# Binder design review: ABM domain-containing protein from Actinomycetes

Target, ABM domain-containing protein: MITVVSTMQLKSNSENEWDHLIRERFKSAHDKEGWISGQLLAPSHEPSTRVIIGTWRSRQDWEAWHKDPAFLASRTRLDELQSVDHQTALYDVIEDAQGTN

Starting minibinder: SFEELIELIEEVEEFKKYVERRAKKADGKNIKSNKIKIAKLDFMLSILKEMESTGDYGEDELEEISDEFYMFQS

Structure prediction before any mutation:
């Protein structure tokens, strides 16, 4: 099980459209083999910064997702709305504790 | 595996074509960033094509380049 953390900066006034496209991407990824969960985060004091946290069953499932038509269809527009290139880090999940409310 | 190596070469080449198309449309900031991406992708391709030509590579080496590529693409 892996967690992928991506950080990016958005162009001014692009936040709503970019966030909408990411929400659509999450809906599409929900049906993909090996998708476990996703979070879209904004730092409390940096309104144009975004962090995406995605958890996958395997690296192979995460890699295969990059060939998905929905990923490819949105890639160009998402890249246009970002002011600089994103940064991504991969983590092996060594502990997965979940709350129940 | 050699099949995974061939597939990765094809994916890096496809992504390079995508970045090249973006570079033609880009403003000044995106132009510089896309040129840096192209240079990194060319470096990755040179390594992968050497692996293909010789058949002499470690699976750990292939996995490391694959991870770097997909982190770079994501």
């Amino acid at each position: 099980m892996i967690t992928v953390v991506s950080t990016m900066q958005l162009k001014s006034n692009s936040e709503n459209e970019w966030d909408h496209l990411i929400r659509e991407r999450f809906k599409s990824a929900h049906d993909k083999e090996g998708w476990i969960s996703g979070q879209l985060l904004a730092p409390s004091h940096e309104p144009s910064t975004r962090v995406i946290i995605g958890t996958w069953r395997s690296r192979q499932d995460w890699e295969a997702w990059h060939k998905d038509p929905a990923f490819l269809a949105s890639r160009t527009r998402l890249d246009e709305l970002q002011s600089v290139d994103h940064q991504t880090a991969l983590y092996d999940v060594i502990e997965d504790a979940q709350g129940t409310n | 595996s050699f099949e995974e190596l061939i597939e990765l070469i094809e994916e890096v080449e496809e992504f390079k074509k995508y970045v090249e198309r973006r570079a033609k449309k880009a403003d000044g900031k995106n132009i510089k960033s896309n040129k840096i991406k192209i240079a990194k992708l060319d470096f990755m391709l040179s390594i992968l094509k050497e692996m293909e030509s010789t058949g002499d590579y470690g699976e750990d080496e292939l996995e490391e380049i694959s991870d770097e590529f997909y982190m770079f693409q994501s």

Every structure and every verdict on binding below was computed; none comes from an experiment.

## Step 1: F15->M, R22->H and M71->Q

This step made three edits to the starting design, and the result was less likely to bind, by the model. The parent sequence stayed as it was. In helix 1, F15 had only grazed target R75, while R22 had formed a salt bridge with target D79. In helix 3, M71 had packed on target W62, T88, A89 and L90, with backbone hydrogen bonds to H86 and T88. The model could not place the edited binder with confidence, so the new contacts are unknown. Polar glutamine probably suited M71's largely nonpolar surroundings poorly, but the three edits cannot be separated.

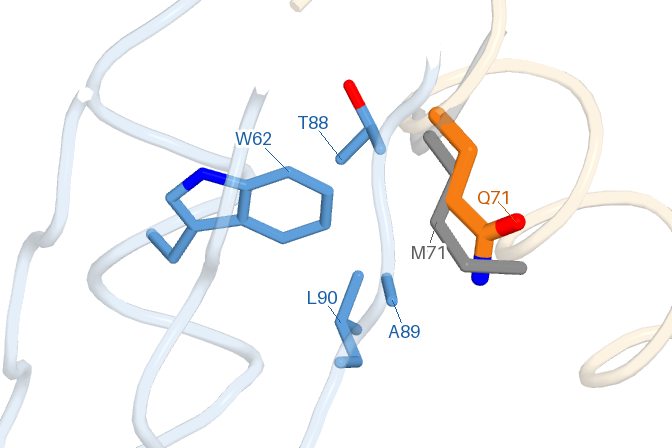
The M71->Q edit near target W62, T88, A89 and L90, with the old side chain in gray, the new one in orange and the target's residues in blue. In every panel, a dashed line is a polar contact in that particular model; the description keeps to bonds found in a majority of the models.

## Step 2: Y18->D

This single edit in helix 1 left the design about as likely to bind, by the model, and it was not kept. Y18 had packed on target R75 and hydrogen-bonded to target D79. D18 gave up both contacts but formed a salt bridge with R75. Around it, F15 now packed on R75, while F72 lost its backbone hydrogen bond to H86. A plausible reading is that the new charge pairing roughly paid for the lost tyrosine contacts.

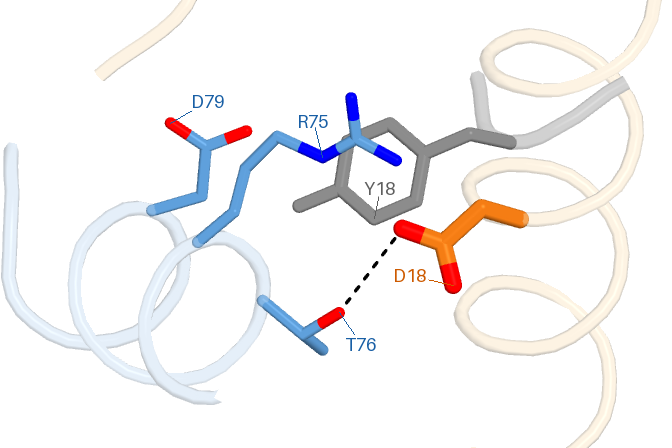
The Y18->D edit beside target R75, T76 and D79.

## Step 3: E14->W

Replacing E14, also in helix 1, made the design less likely to bind, by the model, so the glutamate stayed. E14 had formed a salt bridge with target R75. With tryptophan there, no reliable placement of the complex emerged, and its contacts cannot be described. Tryptophan is large and carries no negative charge to pair with the arginine, which may be why it fared worse.

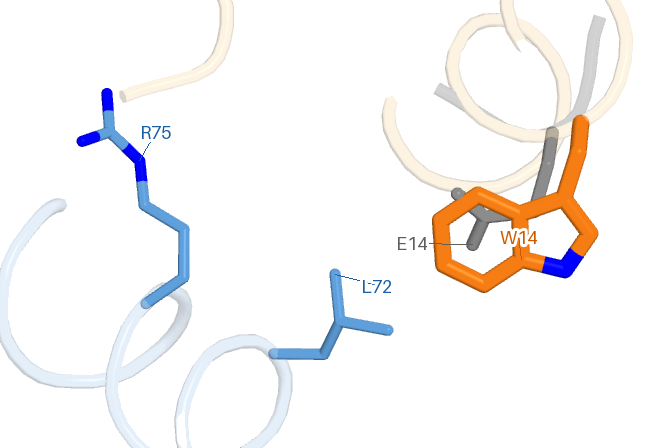
The E14->W edit near target L72 and R75.

## Step 4: D67->A

With this one edit in helix 3, the design became more likely to bind, by the model, and A67 was carried forward into the parent sequence. D67 had packed on target R59 and L90 and formed a salt bridge with R59, but it also sat close to target E63, which has the same charge. A67 only grazed R59 and E63. Losing a salt bridge might look costly; relief from the repulsion with E63 may have outweighed it. The gain came even though E11 lost its salt bridge with target K67 and M71 its backbone hydrogen bond to T88.

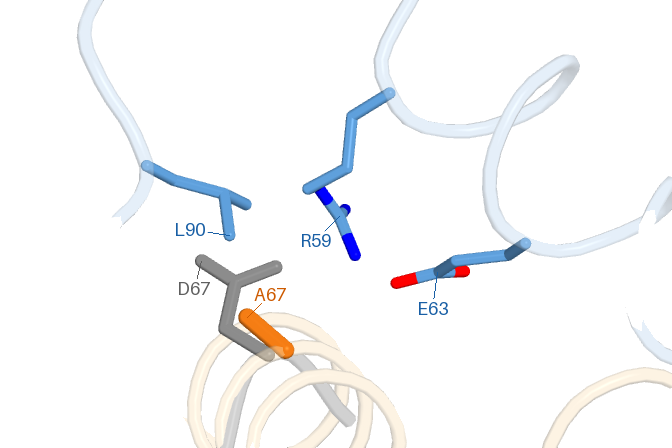
The D67->A edit among target R59, E63 and L90.

## Step 5: E11->M, F15->I and K37->E

Together, two edits in helix 1 and one in helix 2 made the design much less likely to bind, by the model. None was kept. In the parent sequence E11 packed on target K67, F15 grazed R75, and K37 lay lightly against D85. The edited complex had no dependable placement, so there are no new contacts to compare. K37->E would bring a negative charge toward acidic D85, a likely handicap, though the share of each edit is unknown.

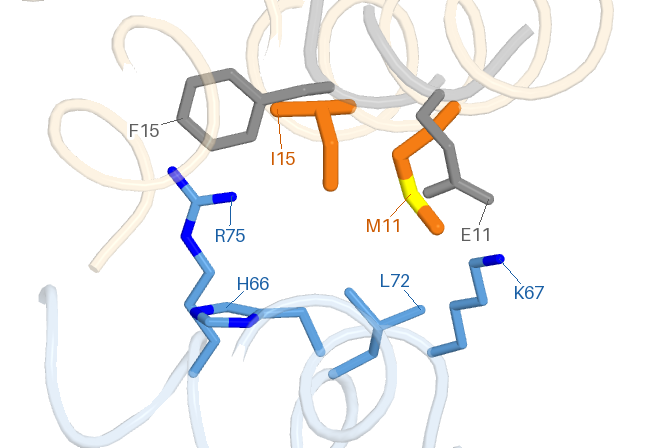
The E11->M and F15->I edits near target H66, K67, L72 and R75.

## Step 6: K29->G and Q73->M

This pair left the design more likely to bind, by the model, and both edits joined the parent sequence. K29, in helix 2, had no steady contact with the target, and neither did G29. At the end of helix 3, Q73 had packed on target H66; M73 packed on both H66 and F71. S74 also gained a hydrogen bond to target T88, while E14 lost its salt bridge with R75. Methionine's nonpolar side chain probably suits F71 better than glutamine's, but the edits were never tested apart.

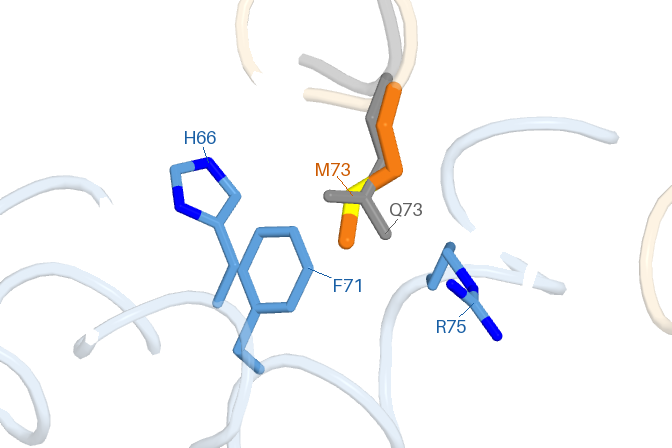
The Q73->M edit beside target H66, F71 and R75.

## Step 7: S66->A and S74->D

These edits, one in helix 3 and one in the loop after it, left the design about as likely to bind, by the model, and the parent sequence did not change. A66 lost the hydrogen bond that S66 had made to target E63. S74 had packed on H66 and hydrogen-bonded to T88, with a backbone hydrogen bond to H86. D74 instead hydrogen-bonded to target S6, H66 and T88 and packed on W62 and T88. The fuller contacts at 74 may have offset the loss at 66.

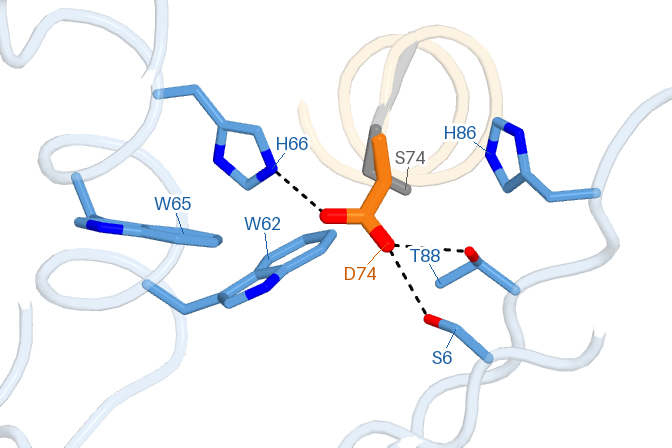
The S74->D edit among target S6, W62, W65, H66, H86 and T88.

## Step 8: E7->Y, Y70->H and M71->N

One edit in helix 1 and two in helix 3 produced a design much less likely to bind, by the model, and all three were dropped. E7 had formed a salt bridge with target K67, Y70 had packed on W62, E63 and H66, and M71 had packed on T88 and L90. No trustworthy placement came back for the edited binder. Asparagine is polar, as glutamine was in step 1, and is likely a poor match for the nonpolar contacts at 71.

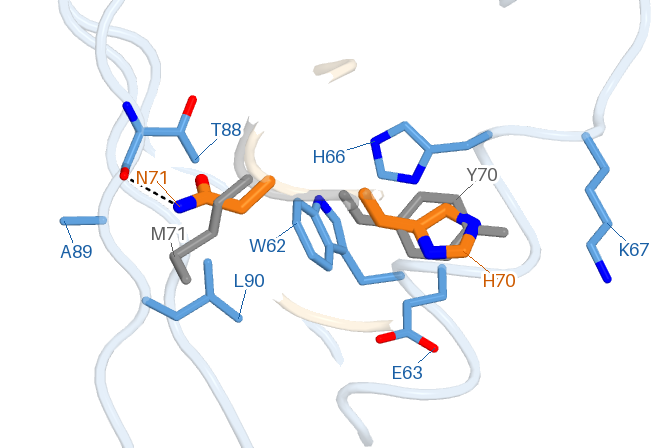
The Y70->H and M71->N edits near target W62, E63, H66, K67, T88, A89 and L90.

## Step 9: R22->Y and E63->A

Edits in helix 1 and helix 3 left the design less likely to bind, by the model, and the parent sequence stood. R22 had packed on target D79. Y22 packed on D79 and E80 and hydrogen-bonded to the backbone of D79. Binder E63 had formed a salt bridge with target R59; A63 kept only a backbone hydrogen bond to it. Y22 thus made more contacts, but it lacks arginine's positive charge beside two acidic residues, which may have counted against it.

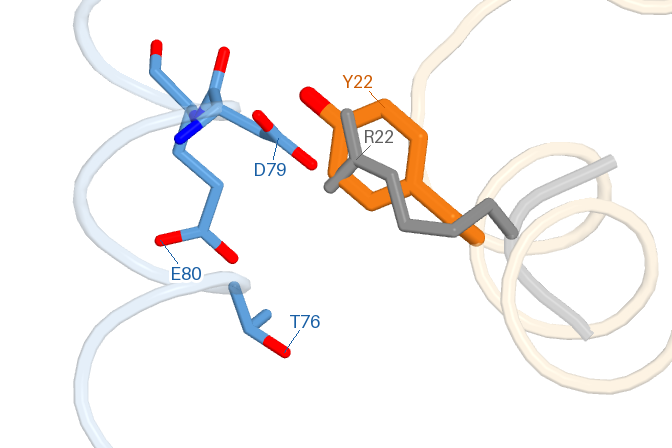
The R22->Y edit beside target T76, D79 and E80.

## Step 10: R22->H and S33->N

Here helix 1 and helix 2 each took an edit, and the design was again less likely to bind, by the model. Neither edit was kept. R22 had packed on target D79, whereas H22 moved to T76, packing on it and forming a hydrogen bond. S33 had only grazed D85, and N33 had no steady contact at all. Histidine is at most weakly charged near neutral pH, so a weaker pull toward D79 is a reasonable suspicion.

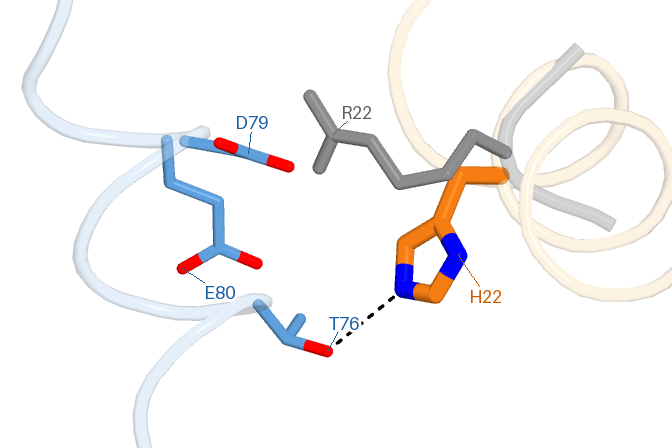
The R22->H edit beside target T76, D79 and E80.

## Step 11: E63->S

Tried alone in helix 3, this edit left the design about as likely to bind, by the model, so E63 remained. Its salt bridge with target R59 gave way to hydrogen bonds from both the side chain and the backbone of S63. E14 regained a salt bridge with R75, while A67 lost its backbone hydrogen bond to target E63. Small, polar serine apparently made an adequate substitute for the charged pair.

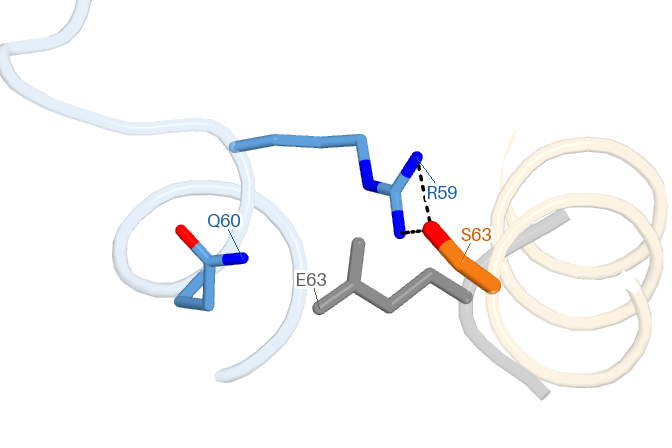
The E63->S edit near target R59 and Q60.

## Step 12: Y70->W and S74->L

This pair, in helix 3 and the following loop, made the design less likely to bind, by the model, and the parent sequence was retained. W70 kept Y70's packing on target W62, E63 and H66 and added K67. L74 lost S74's packing on H66 and its hydrogen bonds to H86 and T88; it packed on M8 and H86 instead, with a backbone hydrogen bond to R25. Leucine's side chain cannot hydrogen-bond, a possible reason for the decline.

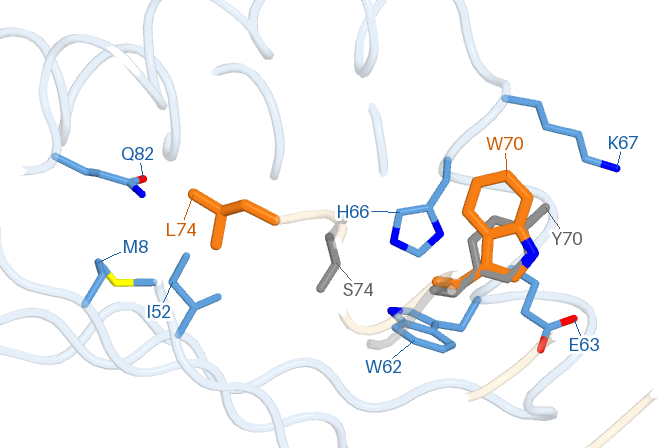
The Y70->W and S74->L edits near target M8, I52, W62, E63, H66, K67 and Q82.

## Step 13: Y18->F, A67->P and Y70->H

One edit in helix 1 and two in helix 3 made the design much less likely to bind, by the model, and none went forward. F18 still packed on target R75 and T76 but lost the hydrogen bond to D79. P67 still packed on R59 but lost A67's backbone hydrogen bond to target E63. H70 kept the packing of Y70 on W62, E63 and H66. Proline often disturbs helices, so it may have contributed, though the blame cannot be divided.

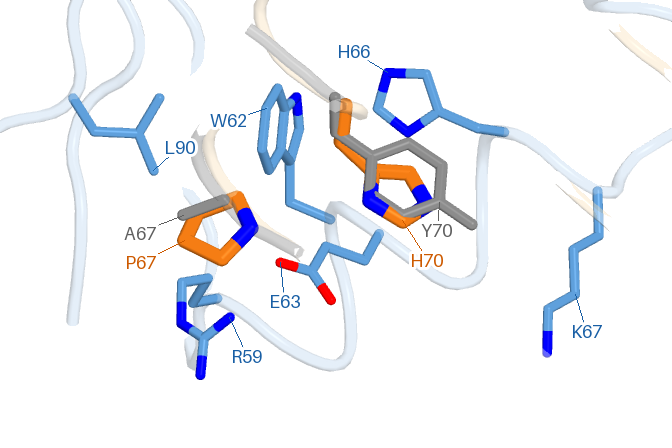
The A67->P and Y70->H edits among target R59, W62, E63, H66, K67 and L90.

## Step 14: S66->K and Y70->N

With these two helix 3 edits the design was less likely to bind, by the model, and the parent sequence held. K66 packed on target E63 but lost the hydrogen bond S66 had made. N70 kept contact with W62, E63 and H66 and added a hydrogen bond to H66. Elsewhere, E11 gained a salt bridge with target K67, while binder E63 came close to target E63. That meeting of like charges may have cost something; the edited positions themselves offer no clear explanation.

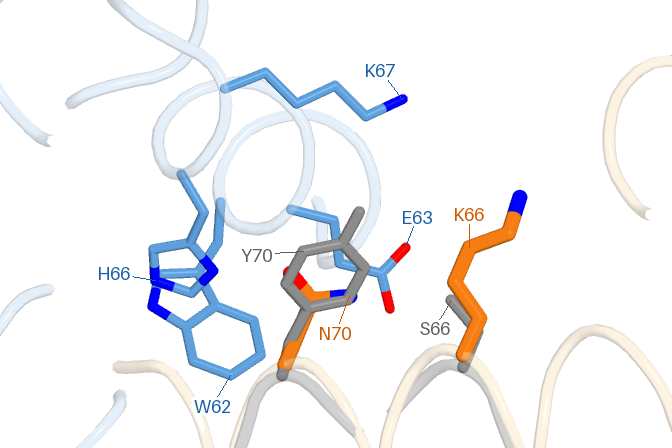
The S66->K and Y70->N edits near target W62, E63, H66 and K67.

## Step 15: E11->G, E63->I and M73->F

This trio, one edit in helix 1 and two in helix 3, left the design less likely to bind, by the model, and was set aside. G11 lost E11's packing on target K67. I63 barely met R59, where E63 had formed a salt bridge. F73 kept M73's packing on H66 and F71, and added packing on R75 and a backbone hydrogen bond to it. Isoleucine's side chain can neither pair with nor hydrogen-bond to R59, which may have outweighed the gains at 73.

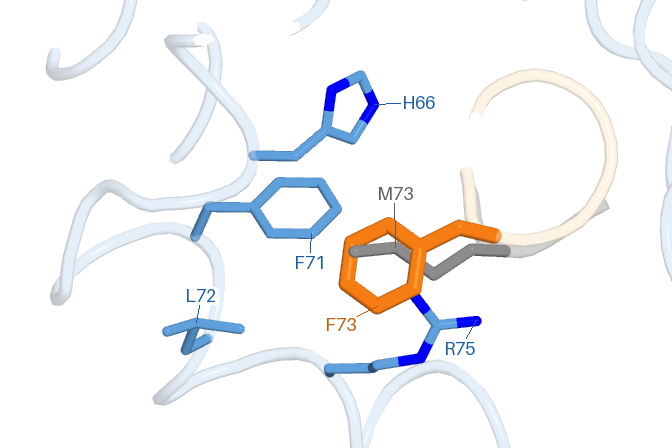
The M73->F edit beside target H66, F71, L72 and R75.

## Step 16: N34->Y, E63->S and S74->N

These edits, in helix 2, helix 3 and the final loop, made the design more likely to bind, by the model, and all three entered the parent sequence. N34 had made no steady contact; Y34 packed on target V84, as did N30 and S33. S63 again replaced the salt bridge to R59 with hydrogen bonds. N74 hydrogen-bonded to S6, H66 and T88 and packed on W62 and T88. Since E63->S alone had changed little, Y34's added packing or N74's wider contacts may explain the gain, but neither was isolated.

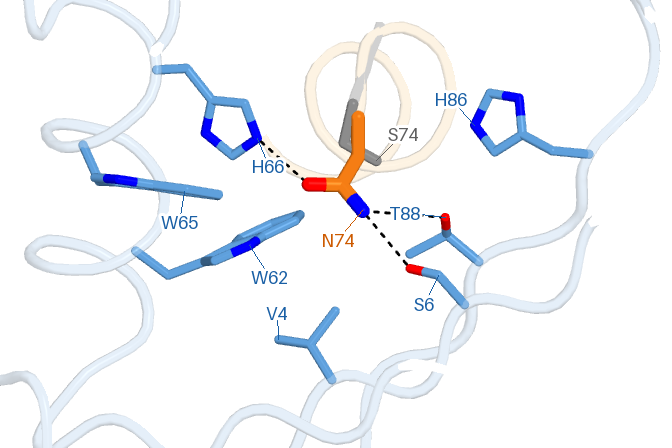
The S74->N edit among target V4, S6, W62, W65, H66, H86 and T88.

## Step 17: L8->T and E11->D

Both edits fell in helix 1, and the design came out less likely to bind, by the model; the parent sequence was unchanged. Neither L8 nor T8 had steady contact with the target. D11 exchanged E11's packing on target K67 for a salt bridge, and M71 gained packing on A89, while S66 lost its hydrogen bond to target E63. These contacts do not plainly account for the decline.

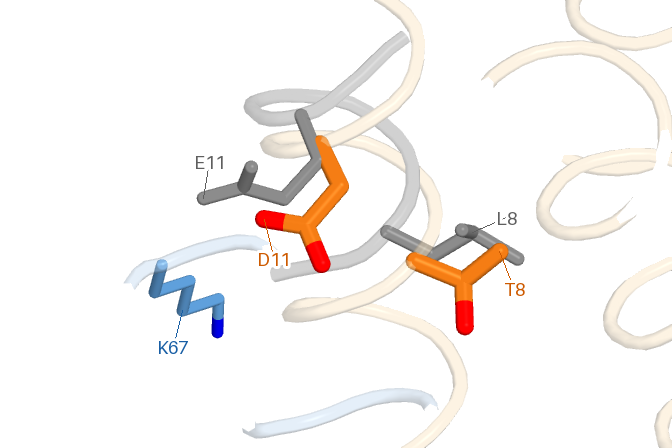
The L8->T and E11->D edits near target K67.

## Step 18: I6->L, E11->S and S63->E

Two edits in helix 1 and one in helix 3 made the design much less likely to bind, by the model, and the parent sequence again stayed. Position 6 had no steady target contact before or after. S11 barely reached target K67. E63 recovered its salt bridge with R59, and K37 regained one with D85, but N30 and S33 lost their packing on V84. That lost packing may have hurt, yet the contacts do not explain so large a drop.

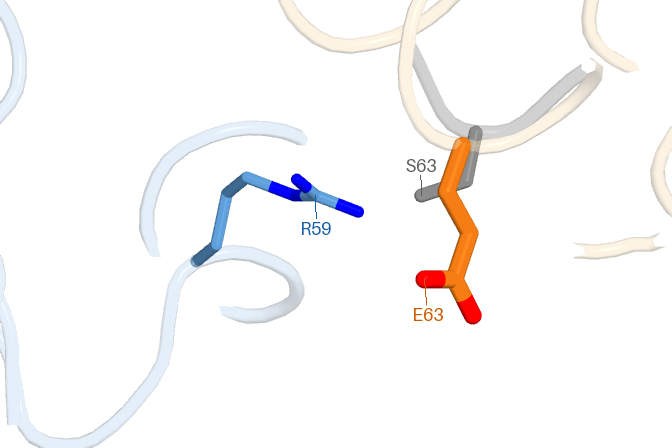
The S63->E edit beside target R59.

## The final design

The best design was the parent sequence set in step 16, carrying K29->G, N34->Y, E63->S, D67->A, Q73->M and S74->N. It was much more likely to bind than the starting design, by the model.

Final design: SFEELIELIEEVEEFKKYVERRAKKADGGNIKSYKIKIAKLDFMLSILKEMESTGDYGEDELSEISAEFYMFMN

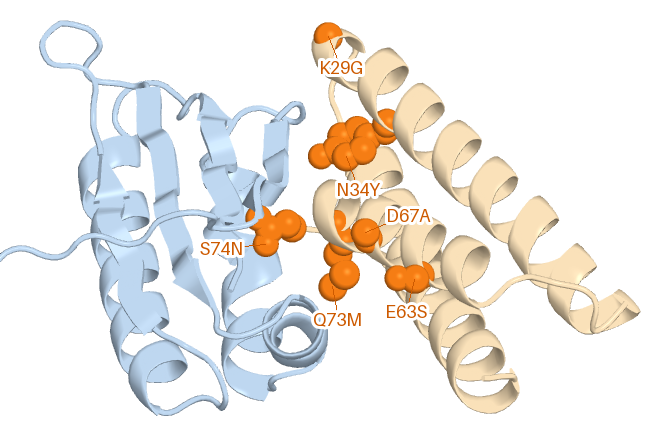
The whole final complex, with the target in pale blue, the binder in pale orange and the side chains that differ from the start as orange spheres.

## What this target wants from a binder

The predictions favor a binder whose third helix and final loop carry much of the interface. Position 70 calls for an aromatic side chain against target W62, E63 and H66. Tyrosine stayed throughout, and designs with histidine, asparagine or tryptophan there fared worse, always alongside other edits. Position 71 favors a nonpolar side chain such as methionine near T88 and L90; glutamine and asparagine came only in designs that lost ground. Methionine also looks suitable at 73, against H66.

Near target R59 and E63, small side chains served well. Alanine at 67 has the clearest support, because it improved the design on its own. Serine at 63 was roughly neutral alone. At 74, a small polar residue that can hydrogen-bond to S6, H66 and T88 seems preferable to leucine, though asparagine's own contribution was not isolated.

On helix 1, arginine at 22 suits acidic D79 and E80, and neither histidine nor tyrosine appeared in a better design. Glutamate at 11 is the safest choice beside K67, since every replacement accompanied a decline, even aspartate. At 18, tyrosine can be exchanged for aspartate with little predicted change. On helix 2, tyrosine at 34 offers packing on V84, a promising but unseparated gain.

The predictions advise against acidic side chains close to target E63, polar replacements at 71 and proline at 67, with the last two judged only from combined edits. They also warn against counting contacts alone: several designs gained contacts and were still predicted to bind less well.